The target is a bacterial acyl-CoA-binding protein, a small helical carrier of fatty acyl-CoA esters.

Target sequence: MVDLKTQFESAAQEAQRLPKKPDNDTLLRLYALYKQATIGNATGKRPGFTDPVGRAKFDAWEKIKGMTAEQAMQKYIELVNQLKSS

The starting design is a 91-residue minibinder: SDEDEDEEDNDEDGGLSEPGYIPLVTPSIKHLLGYVKRKEGTMTKRQKRLAKLIRAAARETFAAFKDPNVSLKKKKRLFRRFVRYYKLFEQ

Here is the predicted structure of the unmutated complex.
Amino acid sequence: MVDLKTQFESAAQEAQRLPKKPDNDTLLRLYALYKQATIGNATGKRPGFTDPVGRAKFDAWEKIKGMTAEQAMQKYIELVNQLKSS
Amino acid sequence: SDEDEDEEDNDEDGGLSEPGYIPLVTPSIKHLLGYVKRKEGTMTKRQKRLAKLIRAAARETFAAFKDPNVSLKKKKRLFRRFVRYYKLFEQ
Repeated sequence: MVDLKTQFESAAQEAQRLPKKPDNDTLLRLYALYKQATIGNATGKRPGFTDPVGRAKFDAWEKIKGMTAEQAMQKYIELVNQLKSS
Repeated sequence: SDEDEDEEDNDEDGGLSEPGYIPLVTPSIKHLLGYVKRKEGTMTKRQKRLAKLIRAAARETFAAFKDPNVSLKKKKRLFRRFVRYYKLFEQ
């Protein structure tokens, strides 16, 4: 059994090769979990109105504030595995 | 092709499809237009010219959003053009 971080890194590579493009909410969730796993809680200023996509990404990341890196890695792996089998 | 809606916007737009894109962008356009309106009393000559371009670009973008025959790629390009004029105005 490989460790959690190695499984997470493998899942991140596989997310680049998904058979079908996930819907928008799923893409935002993948982004948020990845940022929480690698950086931690969202901090700083919410992007401005000239960057509405960046605002959506920031909001999705901030919504999971407090989730630990291990929890985020586990949820990321689970989500990628679900998307691979769909 | 003008019909590759889901595959064209991988990095800058987060890969969002049309159902997620328009509702996300529409409030931003309205907010930025509100800012331009609030500046009317203090605009330079340059800003007055840009404000006309911003308003025209917004109208064109909203019209494109309502038109099912306009590709998502073009809708995004129209929004980016609106943002370019706004950023020049803000300077």

The site includes a largely nonpolar target patch of Phe49, Thr50, Pro52, Val53 and Ala56, covered by binder helices 2 and 4. Nearby, the binder loop preceding helix 2 meets the target's polar Lys21 and Asn24. All structures and binding effects described here are predicted by computation, not measured.

The first mutant, Gly15Tyr, replaces a loop glycine whose backbone hydrogen-bonds to target Lys21. Computed binding goes down, so the starting design remains the reference. No reliable pose emerges; the loop may need glycine's flexibility or small size.

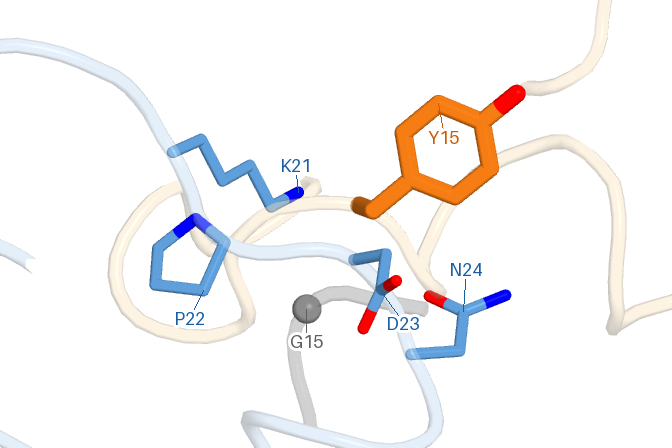
Gly15Tyr beside target Lys21 and Asn24, with the old residue gray, the new one orange and target residues blue. Dashes in these pictures mark polar contacts in a single prediction; the discussion ignores those that don't recur across predictions.

Leu16Phe enlarges a loop leucine resting against target Asn24 and Val53. The predicted effect is negative. The binder's placement becomes uncertain, perhaps because a rigid ring fits poorly there.

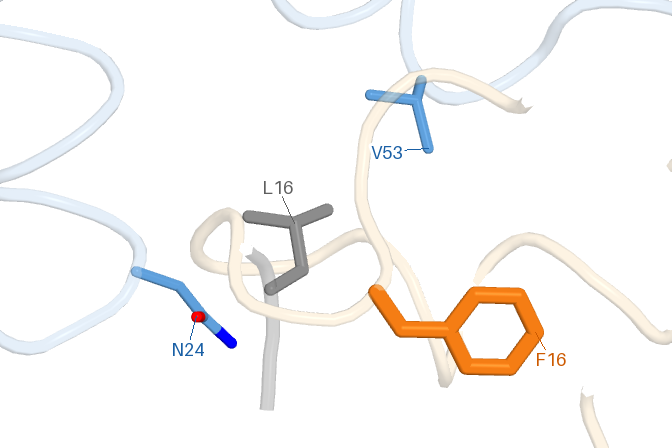
Leu16Phe with target Asn24 and Val53.

Asp13His changes a loop aspartate that only grazes target Val53. Predicted binding is improved, and this mutant becomes the reference. The pose shifts, with His13 lying against target Tyr31 and hydrogen-bonding to Tyr76. A ring with polar nitrogens probably suits these tyrosines better than a small carboxylate does.

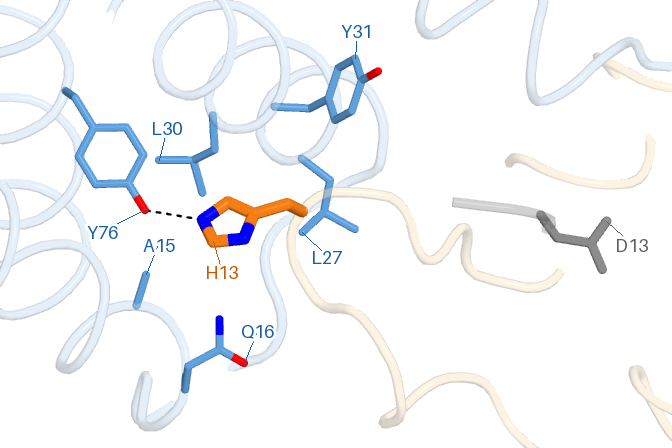
Asp13His with target Leu30, Tyr31 and Tyr76.

Leu16Phe is now paired with Ser17Asp, in the loop segment where leucine packs and serine hydrogen-bonds against target Asn24. The pair is computed to be strongly unfavorable. No dependable pose results. Phenylalanine was unfavorable in the earlier background too, but aspartate's share cannot be separated.

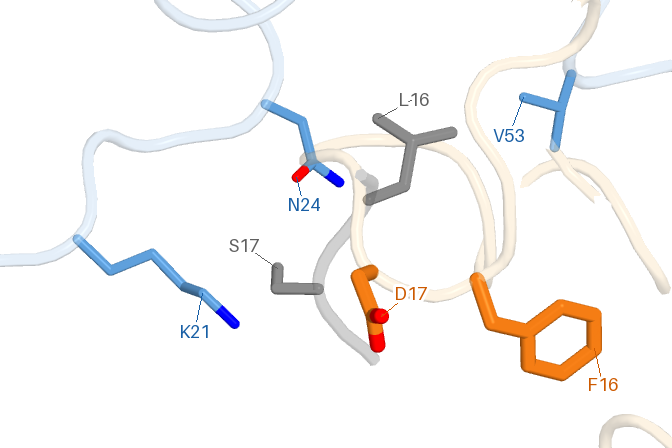
Leu16Phe and Ser17Asp with target Lys21, Asn24 and Val53.

Tyr21His and Val83His alter a helix 2 tyrosine touching target Val53 and a helix 4 valine touching target Thr50. Computed binding falls sharply. The complex is not confidently modelled; polar histidines may weaken either packing contact.

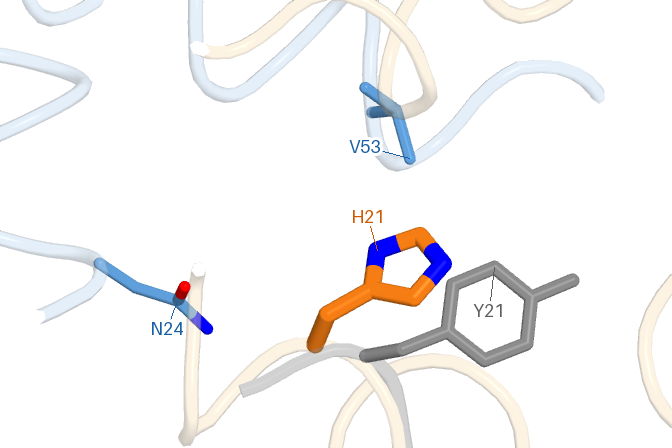
Tyr21His with target Asn24 and Val53.

Val83Phe changes only the valine against target Thr50. It is expected to reduce affinity greatly. The pose is unresolved, but both mutants at this position are consistent with a space too tight for a ring.

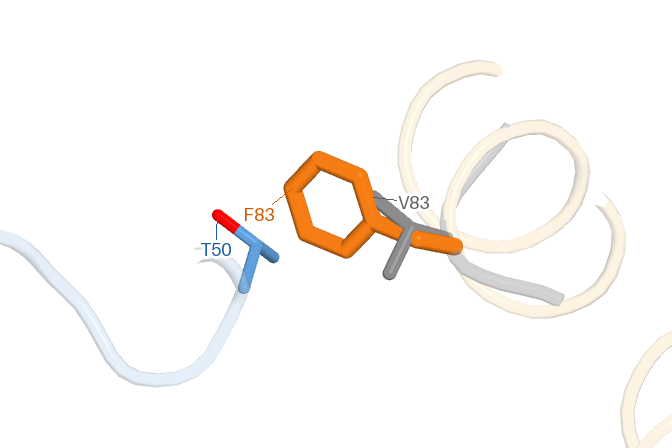
Val83Phe with target Thr50.

Glu12Gln neutralizes a loop residue that brushes target Gln16, while Phe79Ser removes a helix 4 ring resting on target Pro52. The predicted effect is strongly negative. There is no trustworthy pose. Lost aromatic packing against proline is a plausible cause, though neither change is tested alone.

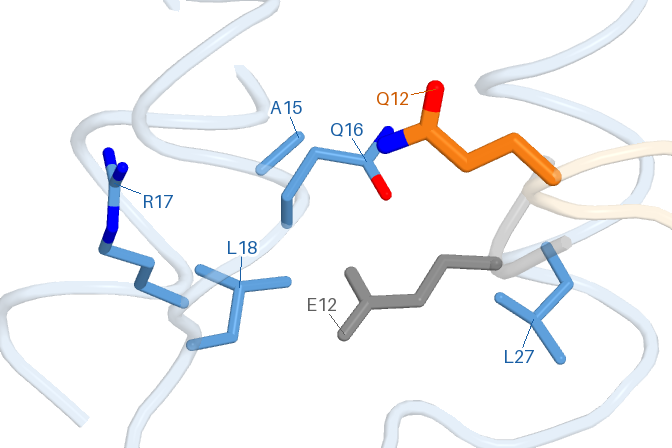
Glu12Gln with target Ala15, Gln16 and Leu27.

Gly15Arg and Val25Phe replace the loop glycine, now lightly touching target Leu27, and a helix 2 valine on target Pro52. Predicted binding is reduced. Arg15 still only skims Leu27, while Phe25 reaches Pro52 and Val53. Binder Gly14, Leu16 and Phe79 gain contacts with target Lys57, Leu27 and Thr50, respectively, but binder Tyr21 loses Val53. Crowding or lost loop flexibility may outweigh the gains.

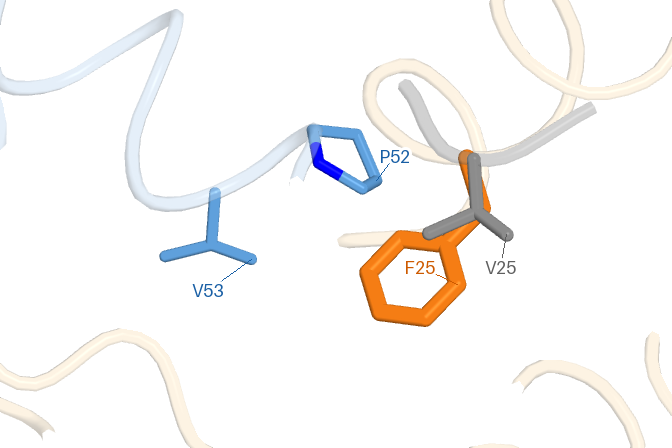
Val25Phe with target Pro52 and Val53.

Leu24Ile and Ser28Trp both lie in helix 2. The leucine contacts target Pro52, Val53 and Ala56; the serine sits against target Phe49 and Pro52 and hydrogen-bonds to the Phe49 backbone. Computed binding drops steeply. No clear pose is found. Tryptophan may be too bulky here, although isoleucine's branching could also matter.

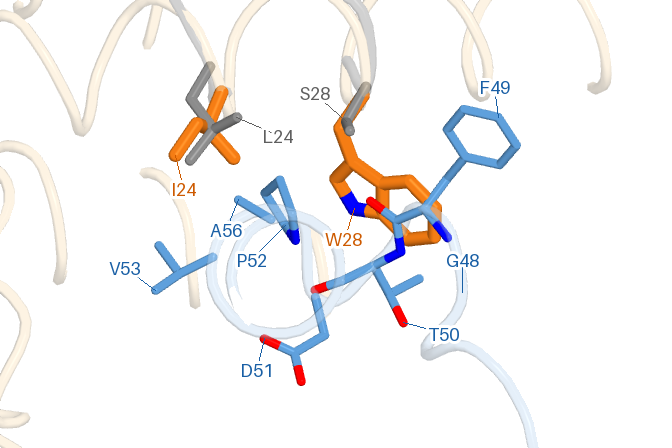
Leu24Ile and Ser28Trp with target Phe49, Pro52, Val53 and Ala56.

Glu12Pro and Ser28Ala change the loop glutamate near target Gln16 and that same serine on Phe49 and Pro52. The pair is expected to enhance affinity, and both changes enter the reference. In a shifted pose, Pro12 meets target Tyr34, and Ala28 keeps the serine's packing without its hydrogen bond. Binder Gly15 regains its bond to target Lys21, and Leu16 reaches target Leu27. Proline may stiffen the loop and alanine may stabilize the helix, but neither can be credited alone.

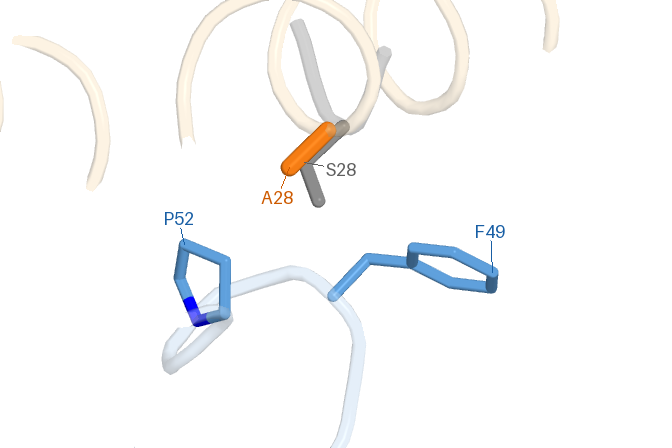
Ser28Ala with target Phe49 and Pro52.

Glu8Asp shortens a helix 1 side chain with no persistent target contact. Predicted binding is essentially unchanged, and the reference stays. Asp8 keeps the charge and merely grazes target Lys57, probably too lightly to matter.

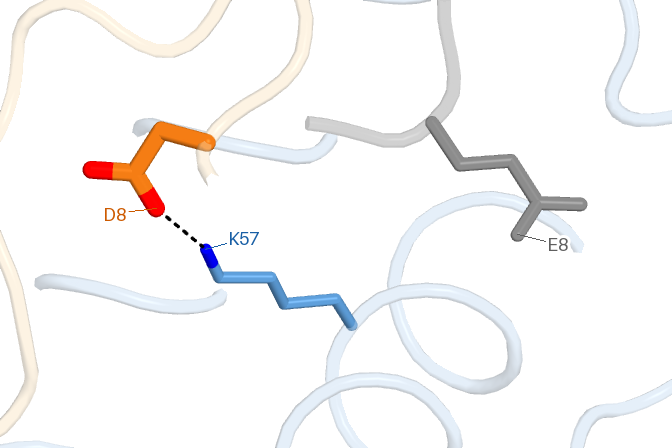
Glu8Asp with target Lys57.

Pro19Phe replaces a helix 2 proline in marginal contact with target Asn24. The predicted effect is neutral, and proline is retained. The new ring is just as peripheral. Binder Gly20 gains a backbone hydrogen bond to Asn24, but Leu16 loses its packing there, and Gly15 and Ser17 lose backbone bonds to target Lys21 and Asn24. These shifts may roughly cancel.

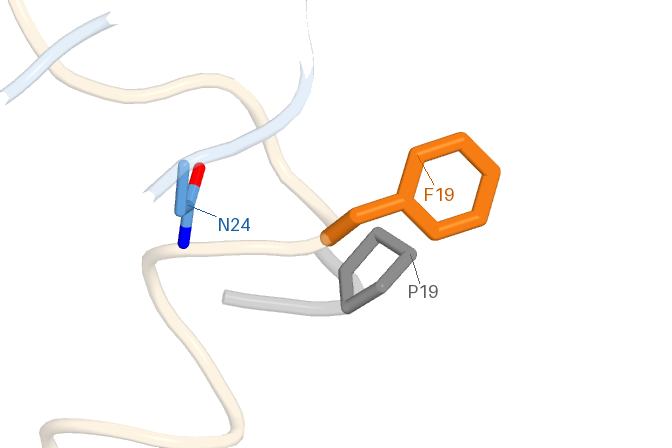
Pro19Phe with target Asn24.

His13Tyr changes the loop histidine, which now nestles among target Leu30, Tyr34 and Tyr76 and hydrogen-bonds to Tyr76. It is computed to be unfavorable. Tyrosine keeps the hydrogen bond but trades packing against Tyr76 for target Tyr31, suggesting that the smaller ring fits better.

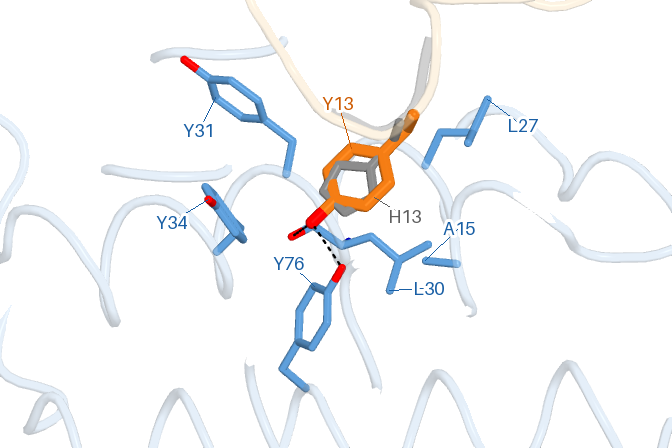
His13Tyr with target Leu30, Tyr31, Tyr34 and Tyr76.

Pro12Tyr replaces the loop proline lying against target Tyr34. Computed binding goes down. Tyr12 contacts target Ala15 and Leu27 instead, and binder His13 loses its hold on Tyr34 and Tyr76, including the hydrogen bond. Proline therefore seems to help position its neighbor.

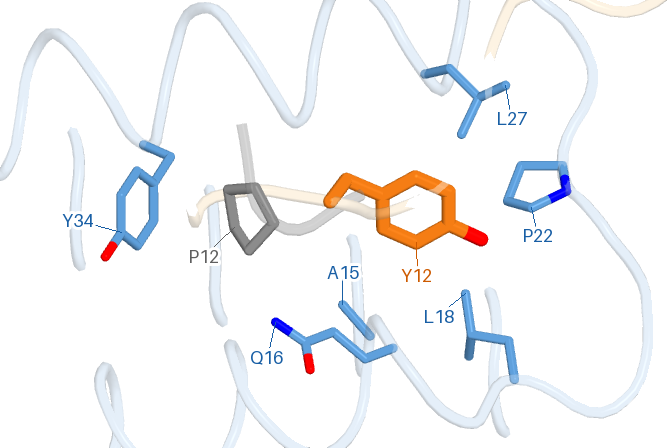
Pro12Tyr with target Ala15, Leu27 and Tyr34.

Pro23Lys alters a helix 2 residue that makes no lasting contact with the target. The predicted effect is positive, and Lys23 joins the reference. It makes no stable contact either, and binder Ser17 loses its backbone bond to target Asn24. The contacts do not explain the gain; removing a proline may steady the helix.

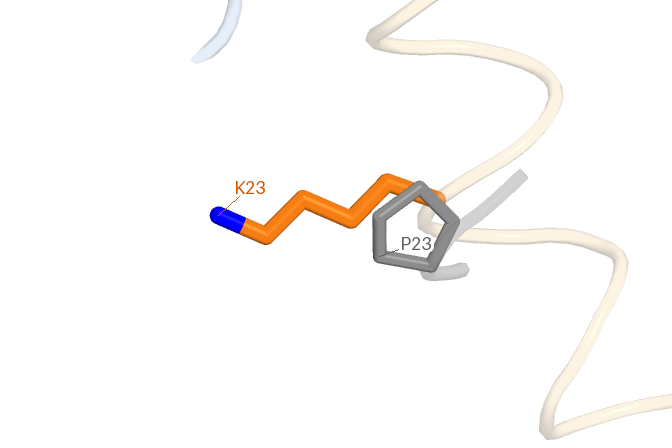
Pro23Lys, with no target residue near enough to draw.

Glu8Asp returns alongside Tyr86Phe. The glutamate has no regular target partner, while the helix 4 tyrosine rests on target Thr50. Computed binding stays about level, and neither change is kept. Phe86 preserves the packing, suggesting that the hydroxyl is dispensable. Asp8 brushes target Tyr31 and Lys57, and binder Asn10 meets target Lys35.

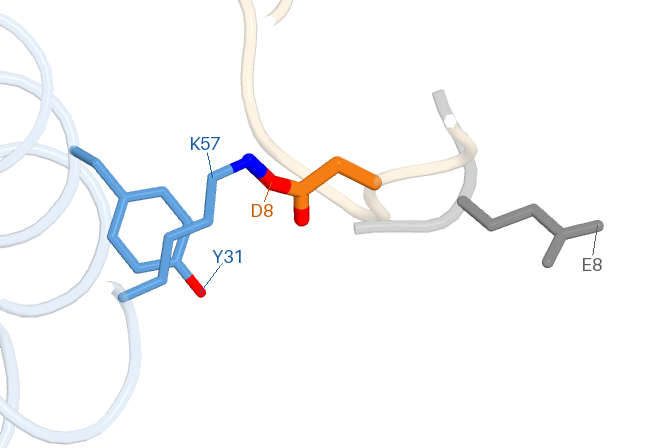
Glu8Asp with target Tyr31 and Lys57.

Glu8Asp alone changes the same unengaged glutamate in the current reference. Predicted binding is about the same, so Glu8 remains. Asp8 now forms a hydrogen bond with target Tyr31 and a salt bridge with Lys35. Binder Asn10 hydrogen-bonds to target Thr38, while Leu16 loses target Leu28. The polar gains may only repay the lost packing and the cost of shedding water.

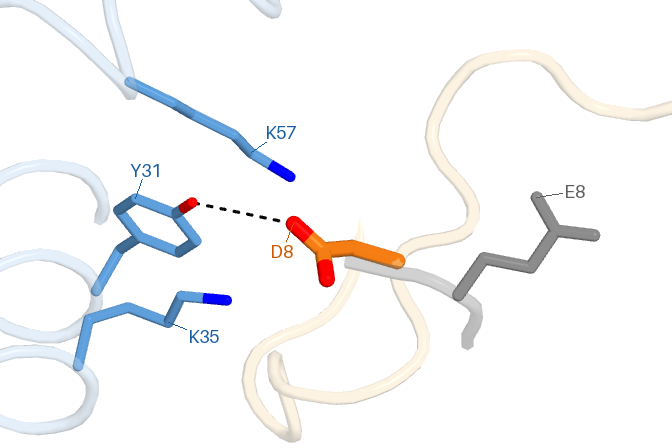
Glu8Asp with target Tyr31, Lys35 and Lys57.

Leu32His replaces a helix 2 leucine covering target Phe49 and Thr50. The change is expected to reduce affinity. Histidine retains those contacts and adds a hydrogen bond to the Phe49 backbone, which apparently does not compensate for placing a polar ring on this patch.

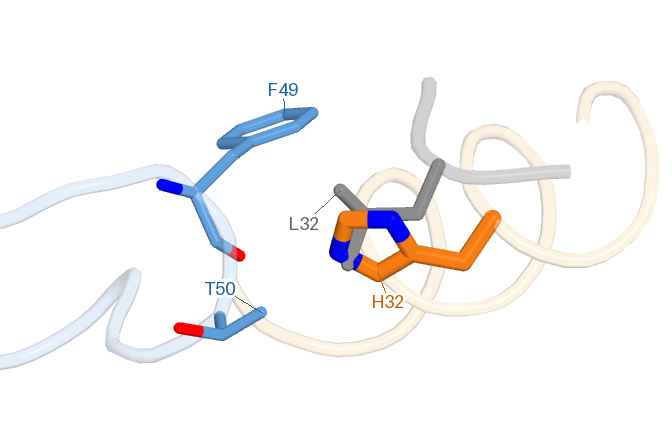
Leu32His with target Phe49 and Thr50.

The best design carries Glu12Pro, Asp13His, Pro23Lys and Ser28Ala. Its predicted binding is greatly improved over the start, and its interface is modelled with confidence.

Final sequence: SDEDEDEEDNDPHGGLSEPGYIKLVTPAIKHLLGYVKRKEGTMTKRQKRLAKLIRAAARETFAAFKDPNVSLKKKKRLFRRFVRYYKLFEQ

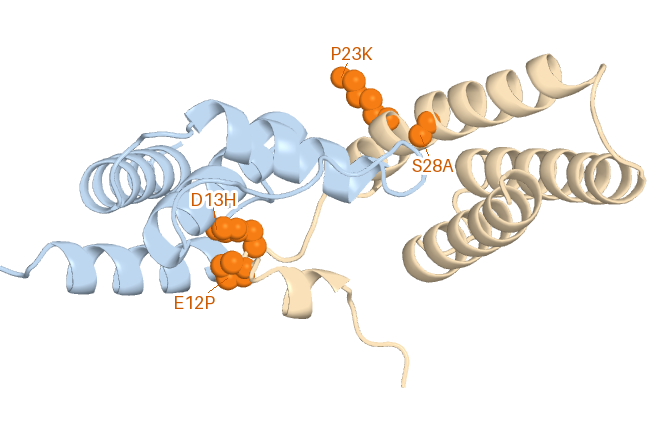
The final complex, with the target pale blue, the binder pale orange and side chains that differ from the start as orange spheres.

The predictions favor a binder that fits both the target's tyrosine-rich surface and its Phe49–Ala56 patch. In the binder loop, they favor rigid Pro12 against target Tyr34, compact His13 hydrogen-bonded to target Tyr76, glycine at 15 and aliphatic leucine at 16. Binder Asp9 and Asp11 form salt bridges with target Lys35 and Lys57, although neither position is varied.

Over the patch, the favored side chains are mostly nonpolar and closely sized: Leu24, Val25, small Ala28, Leu32 and Val83, with aromatic Tyr21 and Phe79 and either tyrosine or phenylalanine at 86. Several of these preferences rest only on paired changes. Away from the contacts, lysine is favored over proline at 23. The predictions argue against larger rings at 12, 13, 15, 16 and 83, probably against bulk at 28, and against giving up the nonpolar leucine at 32 for an extra hydrogen bond.